Engineer: A phenylalanine stands among leucines on a helix at this site, next to loops rich in arginine and lysine. The target is a DUF4304 domain-containing protein from Pseudomonadota.

Target sequence: MGNTTELRREIKRVFVPFAEVRGFNLDQRHSPQFFEFRRIIDGELHLFDIQWEKYGKPRFVVNFGKSPAEGVEFNGEMLSPDQVSPAHCSVKGRLQPGKGRMTSSWFRQDKPLFVRLLSRESLYPPGQVVGQLIALFPELEAYWRGSGNTGSHLRLFQLPLSEKRNAV

Starting minibinder: MTLEELKQRVEALEPQLTTEAQRRIHKGALDAYDAYMAGEDKESEEDFFEDLYGAYEGLKALIRASQ

The two are predicted to dock like this:
């Protein structure tokens, strides 16, 4: 069963206001796969998105990046700030619920197979998943504030996140 | 390790199962593999591998705890 409805609703109900209080704006040009958030502070563009699993499983990853407030050049084209996403940034990563490089990036309602086999319940409540995202969000704030030092739930890439735009 | 090799490692645990809970979990893991290979569970092979690997390690831990 692939049903993101409850989790999307909880993100909109709880997380979006949380992000807006911190100065982020949700991009109104919604796609089915991405909720994109942008904020400008002190000449710097802070970016993250929620990228939904493509088969409709109730799980998402959180991609992040930062760039100059005026935008970035990507593939020979100058992108304005409202066109930039984490995939366009030279410094980017994922916020993940587990620690370290070898753990899954998914924030998810659908329990891991072993847990489902133990408990007979297939889903975590959507509020638990959103609560986990909110609890970890300060690591992103510290990243944007600091010198690029990463918390244990941040995974940095040098490779582009362009597959998020192509992996639908 | 390949997904097929991981499945074979799960199968190889069968002689070590001593409780009904262990047997149920073992069957459930193999049923999940069959459902994935039949296309009944859509997800990337990498994501499914992680799920099955977690069940394999979890089941080994349950077996060890029962000895």

Analyst: That is the target's Phe114, with Leu113 and Leu117 nearby. The structures are computed, and each swap's effect is deduced from how a model scores the interface, with nothing measured.

Engineer: What happens with serine in place of Ala29, in the binder's second helix, and glutamate in place of Ala55, in its third?

Analyst: Predicted affinity falls sharply, and the model cannot place the binder reliably. Ala55 sat against the target's Leu113 and Phe114, while Ala29 grazed Leu113 and Leu117. Polar groups probably suit this greasy patch poorly.

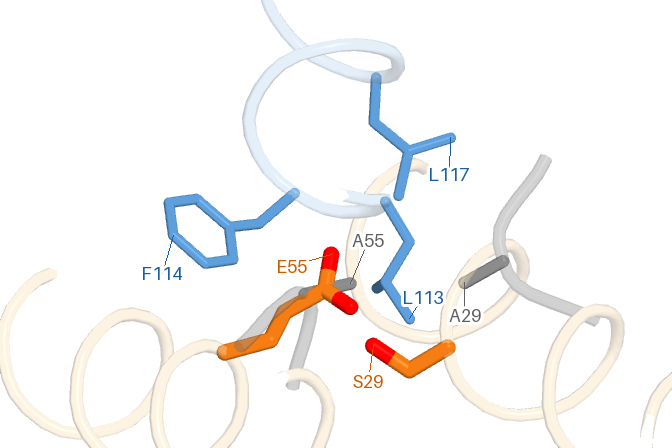
Glutamate at 55 and serine at 29 by target Leu113, Phe114 and Leu117, with old side chains gray, new ones orange and target residues blue. Only one of the repeated predictions is pictured each time, with dashes for its possible hydrogen bonds; only those that persist from model to model count as bonds in the text.

Engineer: And methionine in place of loop residue Glu43, with glutamate in place of Asp51 in the third helix?

Analyst: This is a better predicted binder and becomes the current lead. Glu51 keeps the hydrogen bond to the target's Leu113 backbone and adds a salt bridge to Arg108, plausibly through its longer reach. Met43 still rests on target Lys57, although this position's salt bridges go, as does Asp47's to target Arg59.

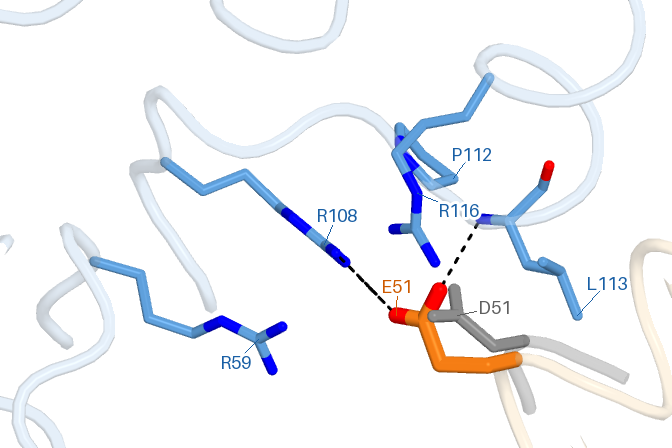
Glutamate at 51 with target Arg59, Arg108 and Leu113.

Engineer: How about aspartate in place of Arg24, in the second helix, and isoleucine in place of Ala55?

Analyst: Binding is much less likely, by the model, which finds no trustworthy arrangement. Arg24 had hydrogen-bonded to the target's Leu117 backbone. Isoleucine is nonpolar, so any trouble at 55 may come from bulk.

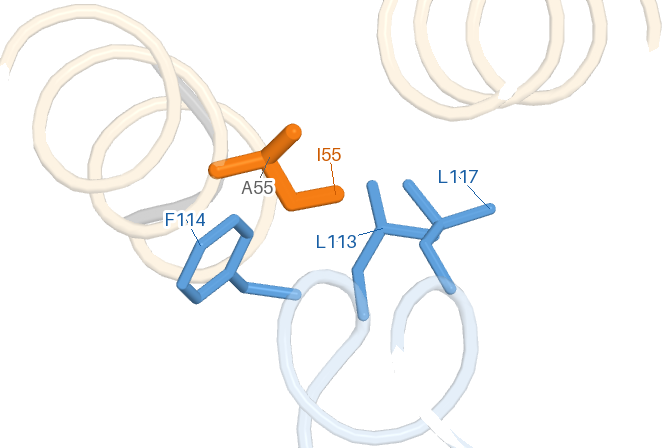
Isoleucine at 55, laid onto the earlier pose, with target Leu113, Phe114 and Leu117.

Engineer: Aspartate in place of Glu46 and valine in place of Leu52, both in the third helix?

Analyst: Predicted affinity is essentially unchanged, so the current lead stays. Neither acid at 46 holds a lasting contact, and valine, like leucine, only brushes the target's Leu113.

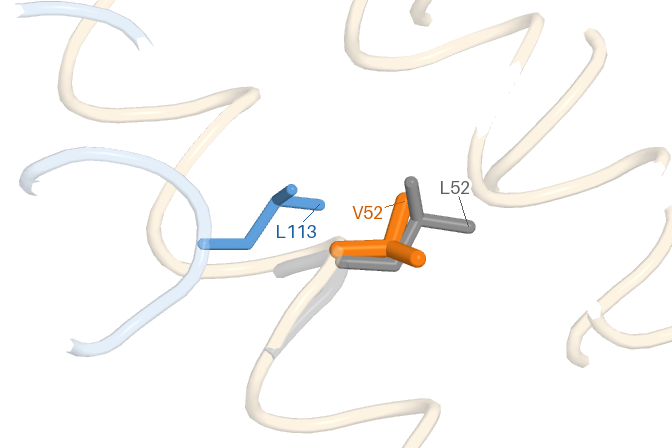
Valine at 52 beside target Leu113.

Engineer: What about lysine in place of Ala29 and alanine in place of loop residue Ser44?

Analyst: That variant is far inferior by the score, with its placement uncertain. Ala29 lightly touched the target's Leu117, and Ser44 its Tyr55. A charge beside the leucines seems the likelier problem.

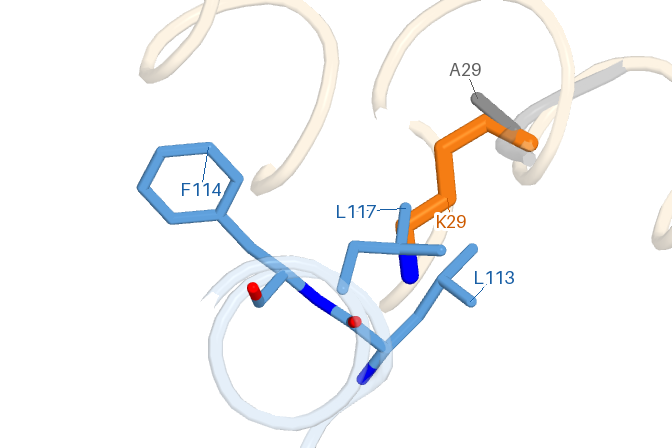
Lysine at 29, laid onto the earlier pose, with target Leu113, Phe114 and Leu117.

Engineer: Suppose we have methionine in place of Arg24 and methionine in place of Gly54, in the third helix.

Analyst: The pair is expected to reduce affinity. Met24 loses the hydrogen bond to the target's Leu117, and Met54 skims Phe114 just as glycine did. Binder Ile25 gains contact with target Leu118, apparently too little to compensate.

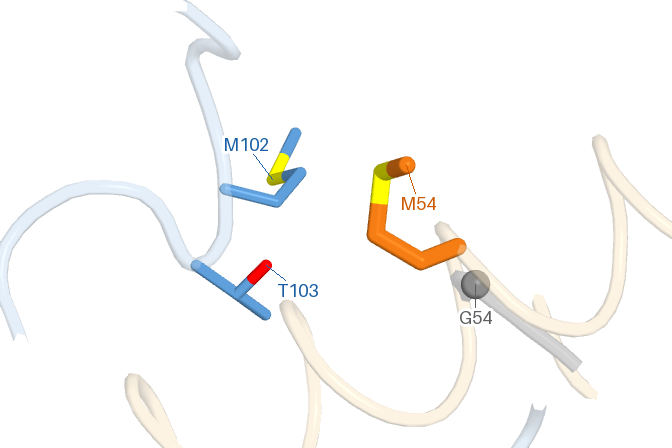
Methionine at 54 near target Met102 and Thr103.

Engineer: And glutamate in place of Met43, with methionine in place of Glu51?

Analyst: It is a poorer predicted binder. The loop's salt bridges to the target's Lys57 and Arg59 return, along with Asp47's. Met51 lies against target Pro112 and Leu113 but forfeits the Arg108 bridge and the backbone hydrogen bond, which suggests those matter more.

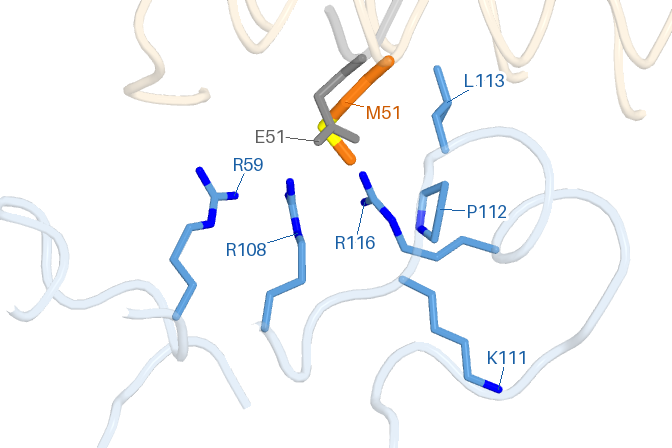
Methionine at 51 with target Arg108, Pro112 and Leu113.

Engineer: What of serine in place of Ala29, now with tyrosine in place of Ala55?

Analyst: Predicted affinity drops steeply, and no dependable complex emerges. A ring may not fit where alanine meets the target's Leu113 and Phe114. Each larger residue tried at 55 fares badly, though always alongside another swap.

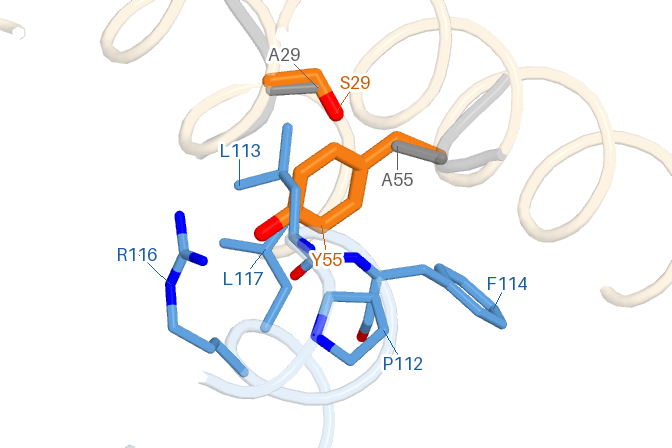
Tyrosine at 55 and serine at 29, laid onto the earlier pose, with target Leu113, Phe114 and Leu117.

Engineer: Methionine in place of Ala32, in the second helix, and aspartate in place of Glu51?

Analyst: This one is inferior by the score. Met32 leans on the target's Leu113 as alanine did. Asp51 touches Leu113 too, but loses both the hydrogen bond and the Arg108 bridge, probably because it is shorter. Asp47 regains its bridge to target Arg59.

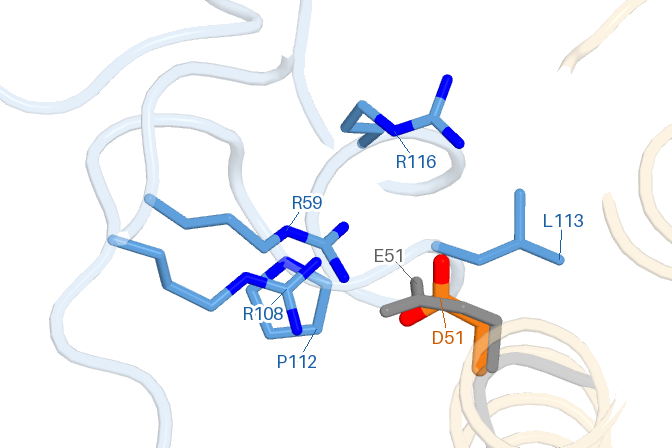
Aspartate at 51 with target Arg59, Arg108 and Leu113.

Engineer: Further along the third helix, how do lysine in place of Gly58 and asparagine in place of Leu62 fare?

Analyst: The variant is less likely to bind, by the model. Lys58 lies along the target's Phe114, which glycine hardly reached, but Asn62 abandons that ring. Losing leucine's nonpolar cover may outweigh the gain.

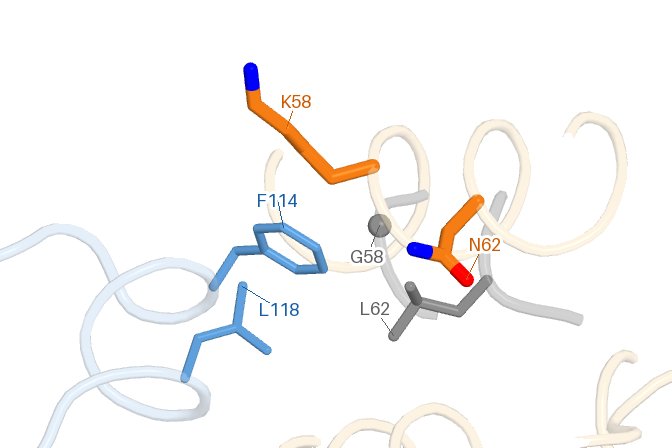
Lysine at 58 and asparagine at 62 with target Phe114 and Leu118.

Engineer: And aspartate in place of loop residue Lys42, with alanine in place of Gly58?

Analyst: They are expected to reduce affinity greatly, and the binding position becomes unclear. Lys42 rested on the target's Tyr55, which a short acid might cover poorly. Crowding of target Phe114 is a doubtful explanation, since lysine fits at 58.

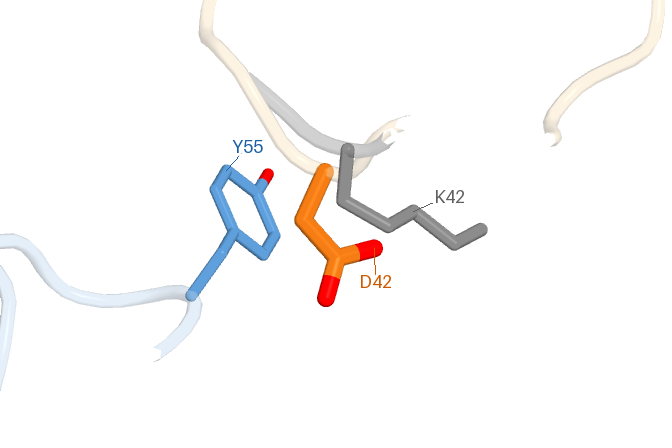
Aspartate at 42, laid onto the earlier pose, beside target Tyr55.

Engineer: What about proline in place of Asp47, in the third helix, and aspartate in place of Glu51?

Analyst: That makes a far poorer predicted binder. Asp51 again lacks glutamate's links to the target's Arg108 and Leu113 backbone. Pro47 gives up faint contacts with target Arg59 and Trp106, and may also distort the helix.

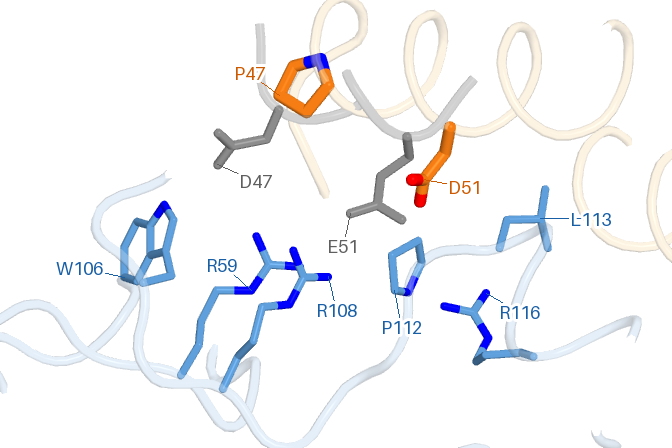
Aspartate at 51 and proline at 47 with target Arg59, Trp106, Arg108 and Leu113.

Engineer: Glutamine in place of loop residue Asp41, and tyrosine in place of Glu46?

Analyst: Predicted affinity falls a long way. Neutral Gln41 loses the salt bridge to the target's Lys57, while position 46 still has no stable partner. The missing charge pair is the likelier cause.

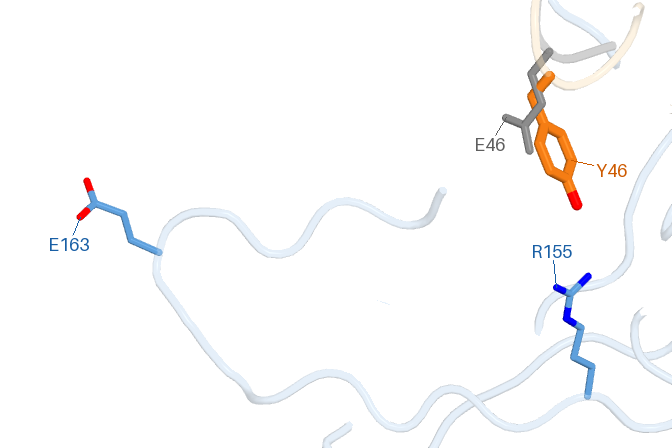
Tyrosine at 46 with target Arg155 and Glu163.

Engineer: How about alanine in place of Glu50 and glutamate in place of Gly54, both in the third helix?

Analyst: This variant is superior by the score and takes over as the current lead. Glycine only skimmed the target's Phe114, whereas Glu54 hydrogen-bonds to the backbone of target Met102 and Thr103, and to the threonine's side chain. Loops often leave such groups free for a carboxylate. Ala50, unlike the unengaged glutamate, meets Met102, as does binder Tyr53, and Glu51 adds a bridge to target Arg59.

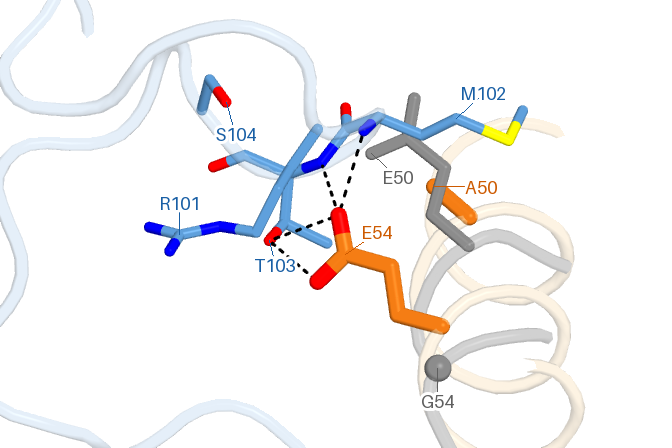
Glutamate at 54 and alanine at 50 with target Arg101, Met102 and Thr103.

Engineer: Then glutamine in place of Glu51 and leucine in place of Glu54?

Analyst: By the model, it is much less likely to bind. Gln51 keeps the hydrogen bond to the target's Leu113 but loses both arginine bridges. Leucine's side chain cannot hydrogen-bond to the target loop, and the binder's contacts with Met102 vanish too.

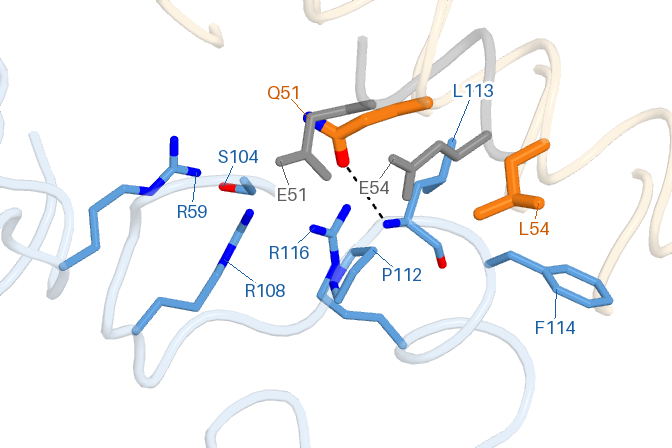
Glutamine at 51 and leucine at 54 with target Arg59, Arg108, Leu113 and Phe114.

Engineer: And serine in place of Lys42, with glutamate in place of Met43?

Analyst: Predicted affinity declines sharply. Ser42 still meets the target's Tyr55 and adds a backbone hydrogen bond to Lys57. Glu43 pairs with target Arg59 while Glu51 loses it, so the acids may compete, though that hardly explains so large a fall.

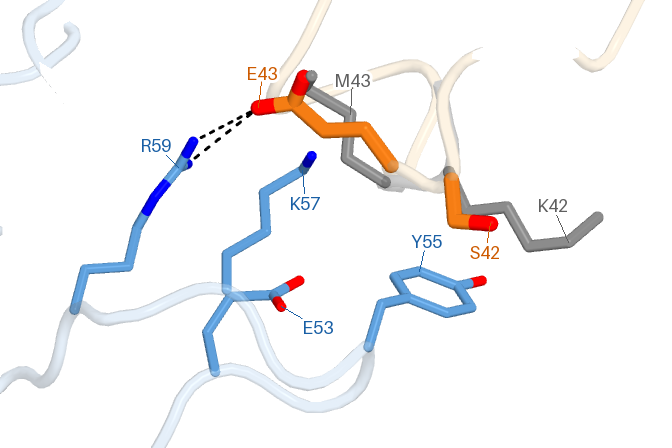
Glutamate at 43 and serine at 42 with target Tyr55, Lys57 and Arg59.

Engineer: What about leucine in place of Ala29 and alanine in place of Ser44?

Analyst: These are expected to enhance affinity, and both enter the current lead. Leu29 nestles against the target's Leu113 and Leu117, where alanine only grazed Leu117. Position 44 still just brushes target Tyr55. Ala44 also accompanied Lys29, so the contrast probably reflects nonpolar fit at 29.

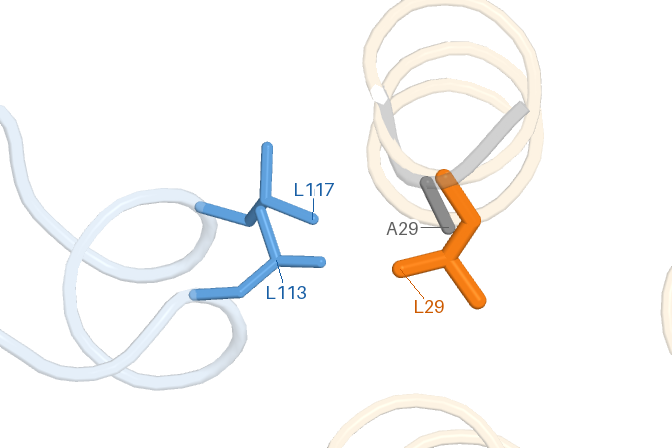
Leucine at 29 with target Leu113 and Leu117.

Engineer: Tyrosine in place of Met43 and methionine in place of Ala50?

Analyst: The result is a much poorer predicted binder. Tyr43 keeps contact with the target's Lys57, but Met50 scarcely reaches Met102. Binder Phe49 loses Met102, and Glu54 loses Arg101 and its bond to the Met102 backbone. Added bulk may push that target loop away.

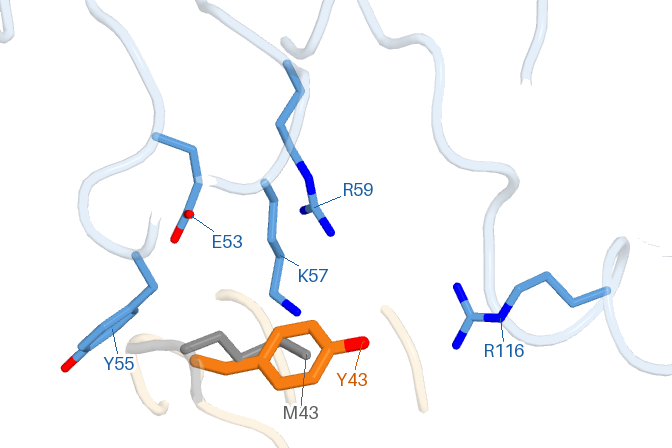
Tyrosine at 43 with target Tyr55, Lys57 and Arg59.

Engineer: So which design comes out best?

Analyst: The one carrying Leu29, Met43, Ala44, Ala50, Glu51 and Glu54. It is far superior to the start by the score, with a confidently modelled interface.

Final sequence: MTLEELKQRVEALEPQLTTEAQRRIHKGLLDAYDAYMAGEDKMAEEDFFAELYEAYEGLKALIRASQ

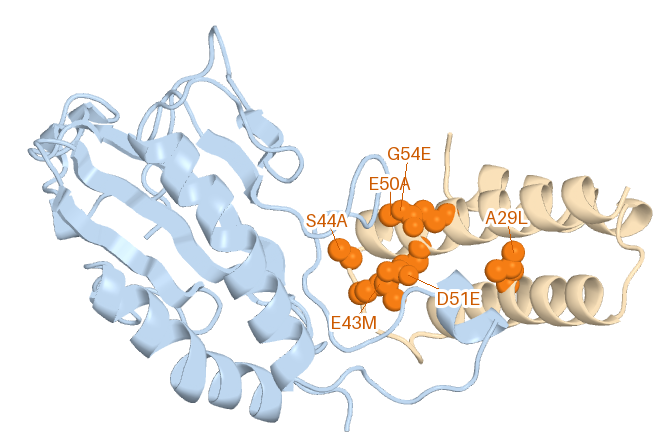
The final complex, with the target pale blue, the binder pale orange and side chains that differ from the start as orange spheres.

Engineer: What does this target want from a binder?

Analyst: The predictions favor nonpolar cover for the target's Leu113, Phe114 and Leu117, supplied by binder Ile25, Leu29, Ala32, Leu62 and a small Ala55. They favor glutamate at 51, reaching target Arg59, Arg108 and the Leu113 backbone, and at 54, hydrogen-bonding to target Met102 and Thr103. Binder Phe49, Ala50 and Tyr53 gather around Met102. In the binder's loop, Asp41 and Met43 engage target Lys57, and Lys42 covers target Tyr55.

Since the swaps come in pairs, individual effects remain inferences. Still, the predictions argue against bulk at 50 or 55, polar residues at 29 or 62, a shorter acid at 51, proline at 47, and removing the acid at 41, 51 or 54.